The binder covers a largely acidic surface of elongation factor 1-beta from the TACK group of archaea. A helix rich in aspartate and glutamate runs beside a strand that mixes hydrophobic and charged side chains, and a short loop and an isoleucine near the N terminus complete the site.

Target sequence: MGKIGMVFRAILDGERKAIDIVKELKEKLGGLEVEVADYREEPIGFGVSQLMIFLVGPDNEDVSDRVEQILGETKGISSFELDRISRI

Starting nanobody (VHH) sequence: QVQLVESGGGVVQPGRSLRLSCAASGFTLDWYDMGWYRQAPGKQRELVASIRKLSGKTNYADSVKGRFTISRDNSKNTMYLQMNSLKPEDTAVYYCAKITRRSKTGLDYYWGQGTQVTVSS

Folding the sequences together gives this model.
């Protein structure tokens, strides 16, 4: 059993800085052995940004469930979707 | 664009078999929990069978264990429900669903259009 890489595309609502959102995610995800390996913010207009979030964690569907719950509960993220998943 | 298209429903006699298909597009099927649900007239929609993202571990309602088998073919991006030893009680509209957990308390569903299964003597 290896690890998986997950790339999420999140739309930010502009209420929080991306760096603060990522800091919160690192704290919450660390307890799941999920690392935020990288992130990229891209402004898309009208005070709204797109955040690409690169995660590496266990190949475990329960962990994957918890990652999606955390993203969905994070203030400042208005929506997100899984862009890519791969086994590493 | 996410789409789920069910097929394979029909009218059959008790004891016979049907195979339902759920063709998925707009997403990669084994990245998500998937399920078959059914709804008989006047009843709530109920889980029949589910298959977990990644591992493919399966789960079944007690009423169908040993008779129904859920599976997926990732190369065709399609989920199946093999229904054997059909009973009149299995008569319902069958829906495939894409399932995500987006909150502490709930599941998020994307539903197909449904396919009718009628088991009658």
């Amino acid at each position: 059993m290896g690890k998986i890489g997950m790339v999420f595309r999140a739309i930010l609502d502009g209420e929080r800085k991306a760096i603060d959102i990522v800091k919160e995610l690192k704290e919450k995800l660390g307890g799941l052995e999920v690392e935020v390996a990288d992130y990229r913010e891209e402004p898309i207009g009208f005070g709204v940004s797109q955040l690409m979030i690169f995660l590496v964690g266990p190949d475990n569907e329960d962990v994957s469930d918890r990652v999606e719950q955390i993203l969905g509960e994070t203030k400042g993220i208005s929506s997100f979707e899984l862009d890519r998943i791969s086994r590493i | 664009q996410v789409q789920l298209v069910e097929s394979g429903g029909g009218v059959v006699q008790p004891g016979r078999s049907l195979r339902l298909s759920c063709a998925a597009s707009g997403f990669t099927l084994d990245w998500y929990d998937m399920g078959w649900y059914r709804q008989a007239p006047g009843k709530q929609r109920e889980l029949v069978a589910s298959i977990r993202k990644l591992s493919g571990k399966t789960n079944y309602a007690d009423s169908v264990k040993g008779r129904f088998t859920i599976s997926r073919d990732n190369s065709k991006n399609t989920m199946y429900l093999q229904m054997n030893s059909l009973k009149p009680e299995d008569t319902a509209v069958y829906y495939c669903a894409k399932i995500t957990r987006r909150s502490k308390t709930g599941l998020d569903y994307y539903w197909g259009q449904g396919t009718q299964v009628t088991v009658s003597s």

All the structures and binding effects described here came from a structure prediction model, and none was measured in a laboratory.

At the start, the nanobody's CDR2 loop lay against the helix around target Glu61 and Asp65. In CDR1, Trp31 rested on target Leu82, Arg84 and Ile85 in the strand, while CDR3 reached target Gln69. Each variant was made from and compared with the working design, meaning the best sequence up to that point.

## Design 1: Arg52Asn

Arg52 in the binder's CDR2 lay against target Glu61 and formed salt bridges with Asp62 and Asp65. Predicted engagement of the target by the Arg52Asn variant waned sharply, and the binder could not be placed reliably. Asparagine is short and neutral, so it probably lacked both the reach and the charge to pair with the two aspartates. The starting sequence remained the working design.

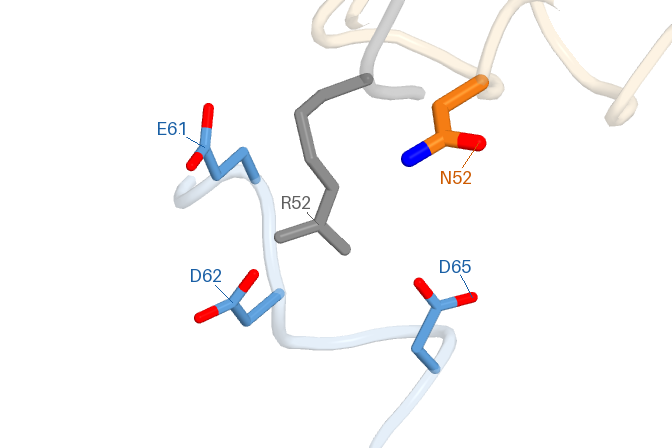
Arg52Asn is shown beside target Glu61, Asp62 and Asp65, with the old side chain gray, the new one orange and target residues blue. The close-ups each come from a single predicted structure, whose polar contacts are dashed; the description keeps to bonds found in a majority of the models.

## Design 2: Arg101Asn/Ser103Val

In CDR3, Arg101 only grazed target Asp65, Glu68 and Gln69, and Ser103 made a backbone hydrogen bond to that glutamine. The model indicated that if the binder took on Arg101Asn/Ser103Val, its engagement would be greatly impaired. No dependable pose emerged. Losing a positive charge near the acidic helix may have mattered, as may the branched valine, but the two effects could not be separated.

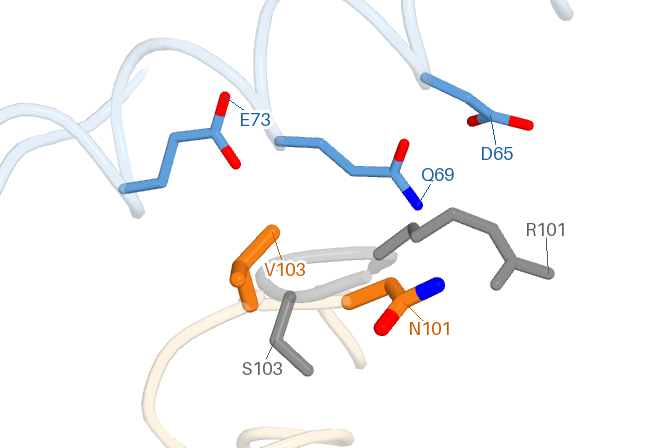
Arg101Asn/Ser103Val is shown with target Asp65, Gln69 and Glu73.

## Design 3: Ser103Phe

This time Ser103, with its backbone hydrogen bond to target Gln69, was replaced alone. For predicted binding, Ser103Phe was very harmful, and it left the arrangement of the complex uncertain. Both phenylalanine and valine are bulkier and less polar than serine, so a preference for a small polar residue would fit both results.

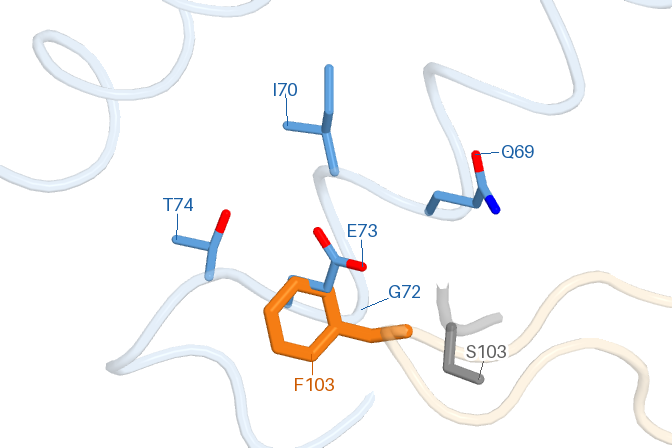
Ser103Phe is laid onto the earlier design's pose, near target Gln69, Gly72 and Glu73.

## Design 4: Tyr32Phe/Leu54Gln

Tyr32 in CDR1 made only glancing contact with target Leu82, and Leu54 in CDR2 rested on target Glu61. Applied to the working design, Tyr32Phe/Leu54Gln favored binding in the model, and both changes were carried forward.

Phe32 now packed against target Leu82. Gln54 stayed on target Glu61 and added hydrogen bonds to Asp59 and Ser64. Binder Trp31 traded target Leu82 and Arg84 for Ile4 and Arg87, and binder Lys53 lost its hydrogen bond to target Ser64. A ring without a hydroxyl may suit the leucine better, and an amide can serve polar partners, so either change could have produced the gain.

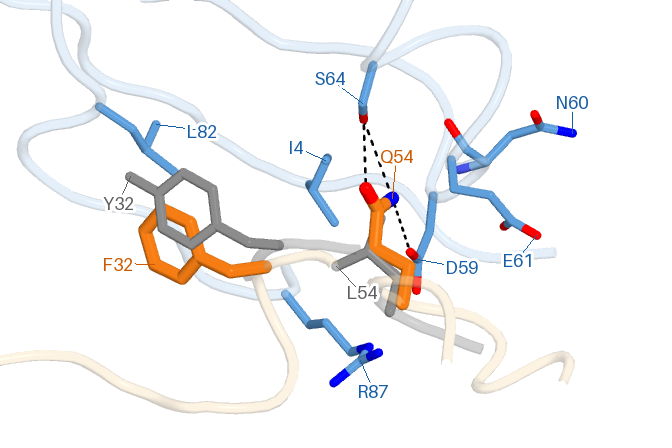
Tyr32Phe/Leu54Gln is shown with target Asp59, Glu61, Ser64 and Leu82.

## Design 5: Lys53Ile/Gln54Leu

Binder Lys53 touched target Glu61 and formed salt bridges with Asp65 and Glu68, while its neighbor Gln54 hydrogen-bonded to target Asp59 and Ser64. Once Lys53Ile/Gln54Leu was introduced, the nanobody was predicted to be a much weaker binder, with no trustworthy pose. Leucine had been accommodated at position 54 in the starting design, which makes the loss of the lysine's charge the likelier cause.

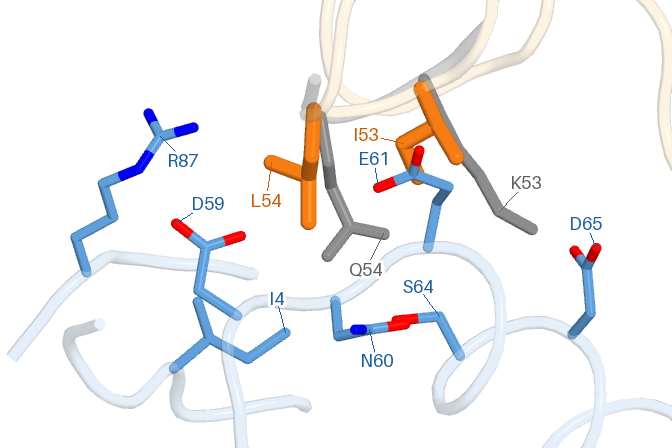
Lys53Ile/Gln54Leu is laid onto the earlier design's pose, near target Asp59, Glu61, Ser64 and Asp65.

## Design 6: Thr100Val

Thr100 in CDR3 had no consistent contact with the target. Computed engagement by the Thr100Val variant intensified, and it became the working design. Valine made no consistent contact either, so the interface contacts did not explain the gain. Exchanging a hydroxyl for a methyl group preserves the branched shape and might have helped the loop pack internally.

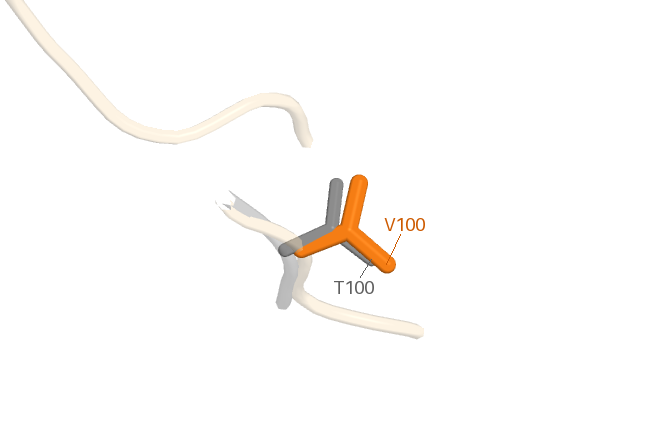
Thr100Val is shown with no target residue close enough to be drawn.

## Design 7: Lys53Ile/Gln54His

The changes again fell on binder Lys53, paired with target Asp65 and Glu68, and binder Gln54, bonded to target Asp59 and Ser64. With Lys53Ile/Gln54His, engagement was expected to be severely impaired, and the model settled on no convincing complex. Isoleucine had now fared badly beside two different neighbors, suggesting that a hydrophobic side chain could not stand in for the salt bridges.

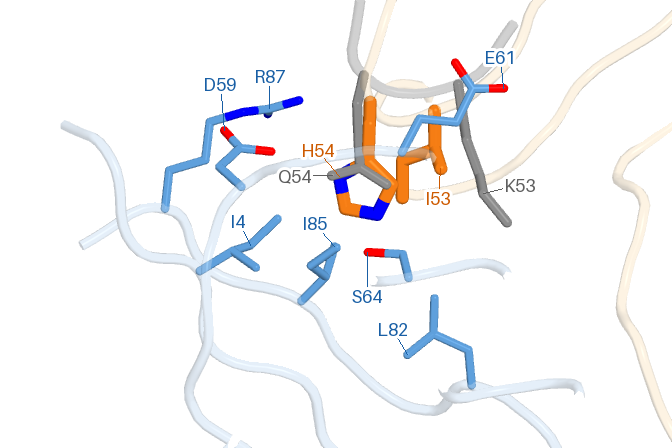
Lys53Ile/Gln54His is shown with target Ile4, Asp59, Glu61 and Ser64.

## Design 8: Gln54Phe/Lys104Asn

Binder Gln54 contacted target Asp59, Glu61 and Ser64, and Lys104 in CDR3 lay against target Gly72. For modelled binding, Gln54Phe/Lys104Asn was beneficial, and the pair joined the working design.

Phe54 gave up the glutamine's hydrogen bonds but nestled among target Ile4, Asn60, Glu61, Ser64 and Ile85, while Asn104 stayed on target Gly72. Binder Lys53 regained its bond to target Ser64, and binder Trp31 returned to target Arg84, leaving Ile4 and Arg87. A ring reaching two isoleucines plausibly buried more hydrophobic surface, although the change at 104 may also have contributed.

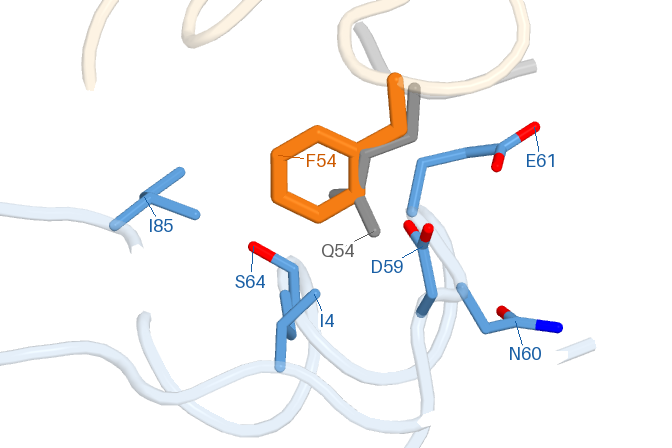
Gln54Phe is shown with target Ile4, Asn60, Glu61, Ser64 and Ile85.

## Design 9: Leu29Ile/Lys53Arg

Leu29 in CDR1 had no lasting target contact, whereas binder Lys53 engaged target Glu61, Ser64, Asp65 and Glu68. Applied to the working design, Leu29Ile/Lys53Arg strongly disfavored predicted binding.

Ile29 likewise stayed out of the interface. Arg53 kept both salt bridges, but left target Glu61 and touched Ser64 without a hydrogen bond. Binder Trp31, Arg52 and Phe54 lost target Arg84, Asp62 and Ser64, respectively, although binder Asn104 gained a hydrogen bond to the backbone of target Gly72. The larger arginine may have unsettled its neighbors despite preserving the charge.

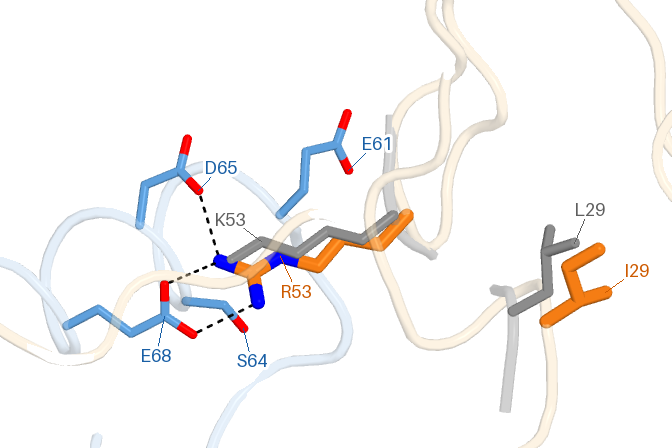
Leu29Ile/Lys53Arg is shown with target Glu61, Ser64, Asp65 and Glu68.

## Design 10: Trp31Phe/Lys53Ile

Binder Trp31 covered target Leu82, Arg84 and Ile85, and binder Lys53 bridged to Asp65 and Glu68 on the target helix. Once Trp31Phe/Lys53Ile was introduced, the nanobody became a far weaker binder in the prediction, and its position was unresolved. This matched the other Ile53 designs, so it revealed little about the smaller ring at 31.

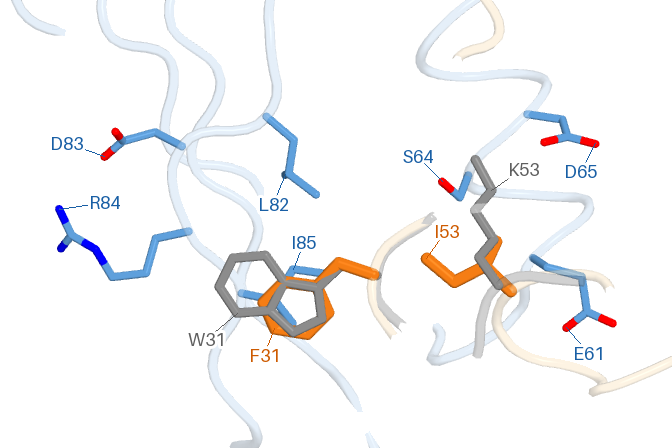
Trp31Phe/Lys53Ile is laid onto the earlier design's pose, near target Asp65, Leu82, Arg84 and Ile85.

## Design 11: Lys53Arg/Asn104Leu

Binder Lys53 held the target helix between Glu61 and Glu68, and binder Asn104 touched it farther along at Gly72. Predicted engagement by the Lys53Arg/Asn104Leu variant fell steeply.

Arg53 retained the salt bridges and the bond to target Ser64, and Leu104 touched both target Gly72 and Glu73. Binder Phe54 and Arg102 added packing against target Asp59 and Glu81, respectively. However, binder Arg52 lost target Glu61 and Asp62, and binder Trp31 lost target Arg84. The extra packing apparently did not make up for these losses.

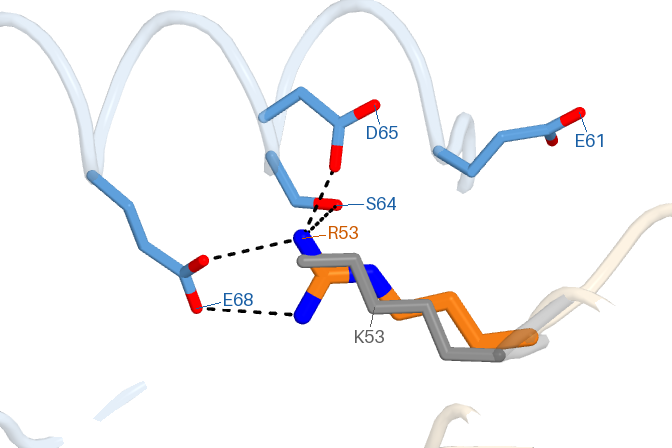
Lys53Arg is shown with target Glu61, Ser64, Asp65 and Glu68.

## Design 12: Lys53Arg/Asn104Lys

Here arginine replaced the salt-bridging Lys53 while binder Asn104, on target Gly72, reverted to lysine. If the binder took on Lys53Arg/Asn104Lys, the model suggested, its engagement would be heavily impaired.

Lys104 still touched target Gly72, and Arg53 still paired with target Asp65 and Glu68, but binder Phe54 lost target Ser64. As in both earlier Arg53 designs, binder Arg52 lost target Asp62 and binder Trp31 lost target Arg84. That recurrence implicated the arginine, though it was never tested alone.

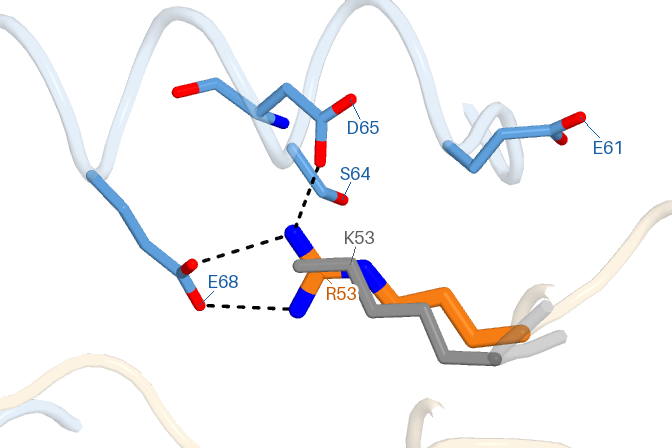
Lys53Arg appears beside target Glu61, Ser64, Asp65 and Glu68.

## Design 13: Trp31Met/Asn104Asp

Binder Trp31 lay across target Leu82, Arg84 and Ile85, and binder Asn104 sat on target Gly72. For computed binding, Trp31Met/Asn104Asp was very harmful.

Met31 touched target Ile4, Ile85, Ser86 and Arg87, and Asp104 remained on target Gly72. Binder Asp30 gained a salt bridge to target Arg87, but binder Arg52 lost target Asp62, and binder Phe54 exchanged target Ser64 for Asp59. Flexible methionine may have seated the loop differently from a broad ring, or the added negative charge may have been repelled by the acidic helix.

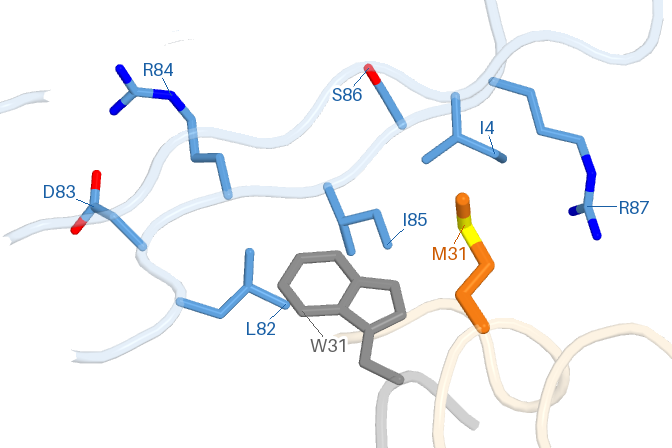
Trp31Met is shown with target Ile4, Leu82, Arg84, Ile85 and Arg87.

## Design 14: Phe54Asn/Arg102Met

Binder Phe54 occupied the patch around target Ile4 and Ile85. Arg102 in CDR3 made a backbone-to-backbone hydrogen bond with target Phe80 and a salt bridge with Glu81. Applied to the working design, Phe54Asn/Arg102Met was predicted to disfavor binding greatly, and it yielded no reliable pose. The pair removed a hydrophobic ring and a charge together, and either loss might have sufficed.

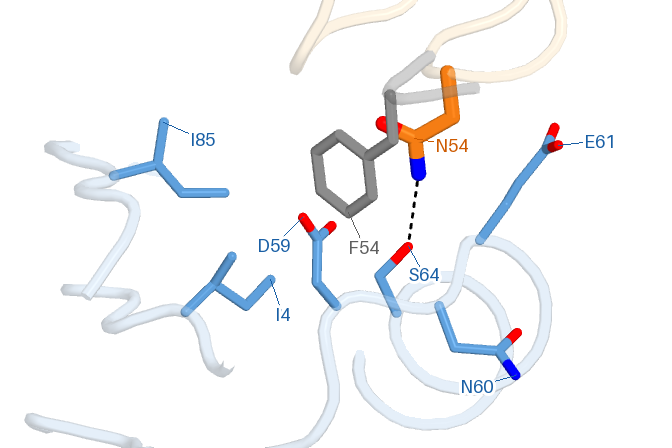
Phe54Asn is shown with target Ile4, Asn60, Glu61, Ser64 and Ile85.

## Design 15: Phe54Tyr/Ser55Asn

Binder Phe54 touched target Ile4, Ile85 and the start of the helix, where binder Ser55 hydrogen-bonded to target Glu61. With Phe54Tyr/Ser55Asn introduced, the nanobody was modelled as a much weaker binder and could not be positioned with confidence. Tyrosine's hydroxyl may have been awkward to bury, or asparagine may have failed to reproduce the serine's bond.

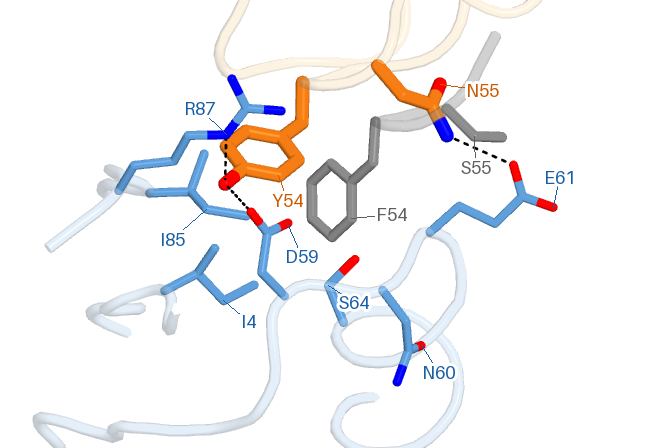
Phe54Tyr/Ser55Asn is shown with target Ile4, Glu61, Ser64 and Ile85.

## Design 16: Asn104Phe

Binder Asn104, resting on target Gly72, was now changed alone. Modelled engagement by the Asn104Phe variant waned sharply. The ring touched target Glu73 as well as Gly72, so the contacts did not account for the drop. Like leucine before it, a large hydrophobic group may have been poorly suited to this polar end of the helix.

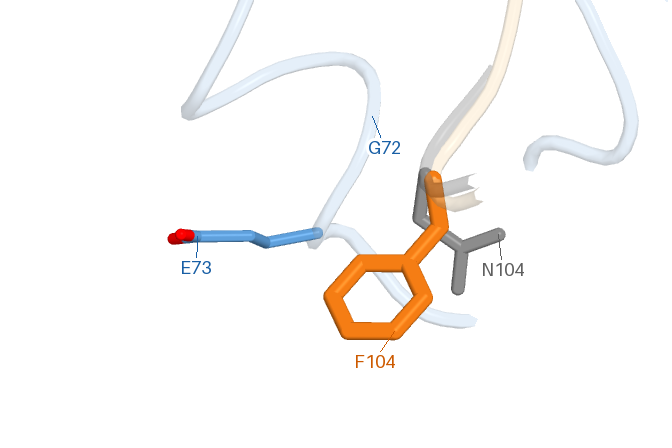
Asn104Phe is shown with target Gly72 and Glu73.

## Design 17: Arg102Tyr

Binder Arg102 held the target strand through the backbone of Phe80 and the carboxylate of Glu81. With Arg102Tyr, the binder's engagement was expected to be greatly impaired. Tyr102 made no lasting contact, binder Arg101 lost its packing against target Glu68 and Phe80, and binder Asn104 left target Gly72. The arginine therefore seemed to anchor this whole stretch of CDR3.

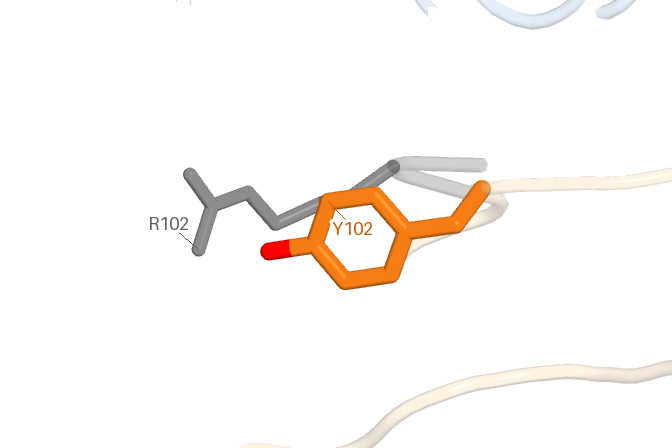
Arg102Tyr is shown with the old binder laid onto the new pose and no target residue near enough to draw.

## Design 18: Phe54Pro

Binder Phe54 packed among target Ile4, Asn60, Glu61, Ser64 and Ile85. For predicted binding, Phe54Pro was highly detrimental, and no credible pose remained. Proline offers little reach and restricts the backbone, so it may have both vacated the patch and distorted the loop carrying binder Arg52 and Lys53.

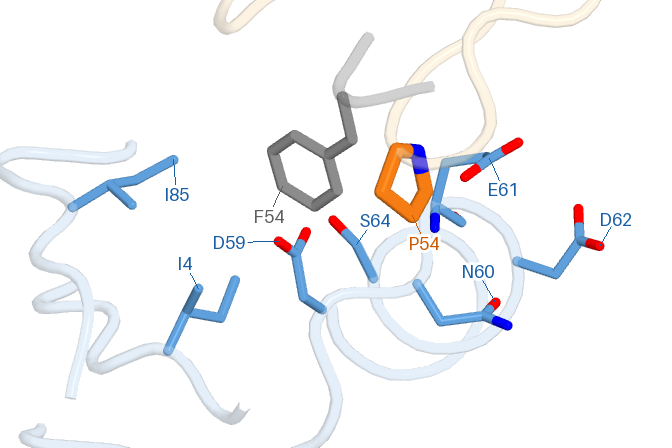
Phe54Pro is laid onto the earlier design's pose, near target Ile4, Glu61, Ser64 and Ile85.

## Design 19: Phe54His/Ser55Asn

Binder Phe54 reached target Ile4 and Ile85, and binder Ser55 bonded to target Glu61. Applied to the working design, Phe54His/Ser55Asn strongly disfavored computed binding and left the complex ill defined. The smaller, more polar histidine may have matched the isoleucines poorly, but Ser55Asn, shared with design 15, could equally explain both outcomes.

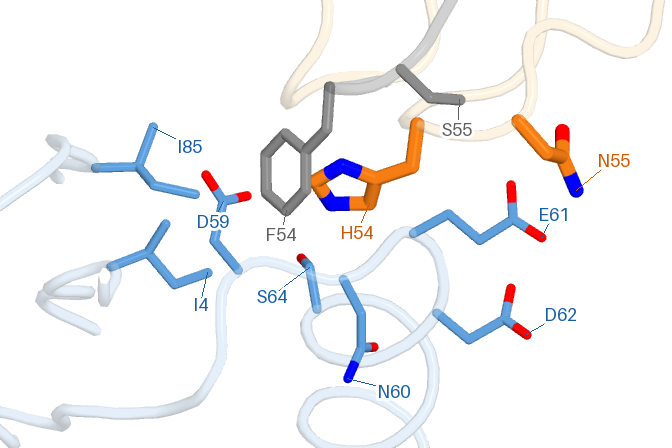
Phe54His/Ser55Asn is shown with target Ile4, Glu61, Asp62, Ser64 and Ile85.

## The final design and its interface

Design 8 was the best overall. It carried Tyr32Phe/Leu54Phe/Thr100Val/Lys104Asn relative to the start, ranked far above it in predicted binding, and had a confidently modelled interface.

Final sequence: QVQLVESGGGVVQPGRSLRLSCAASGFTLDWFDMGWYRQAPGKQRELVASIRKFSGKTNYADSVKGRFTISRDNSKNTMYLQMNSLKPEDTAVYYCAKIVRRSNTGLDYYWGQGTQVTVSS

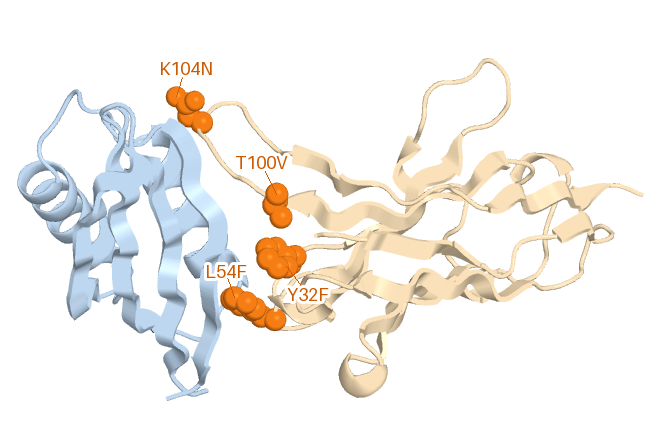
The whole final complex is shown with the target pale blue, the binder pale orange and the side chains that differ from the start as orange spheres.

The predictions favor a binder that meets the acidic helix with precisely placed positive charges: Arg52 for target Asp62 and Asp65, and Lys53 for target Asp65 and Glu68. In CDR3, they favor Arg102 against target Phe80 and Glu81, with binder Arg101 packing between helix and strand. Aromatic side chains appear to suit the hydrophobic part of the site, with Phe54 reaching target Ile4 and Ile85, Trp31 covering target Leu82, Arg84 and Ile85, and Phe32 on target Leu82. Small polar residues are favored at binder positions 55, 103 and 104, and valine over threonine at 100.

Single changes argue against asparagine at binder position 52, proline at 54, tyrosine at 102 and phenylalanine at 103 or 104. Paired changes argue, less directly, against replacing binder Trp31, Ser55 or Lys53, the last even with arginine. Above all, the predictions favor hydrophobic packing that leaves the salt bridges intact.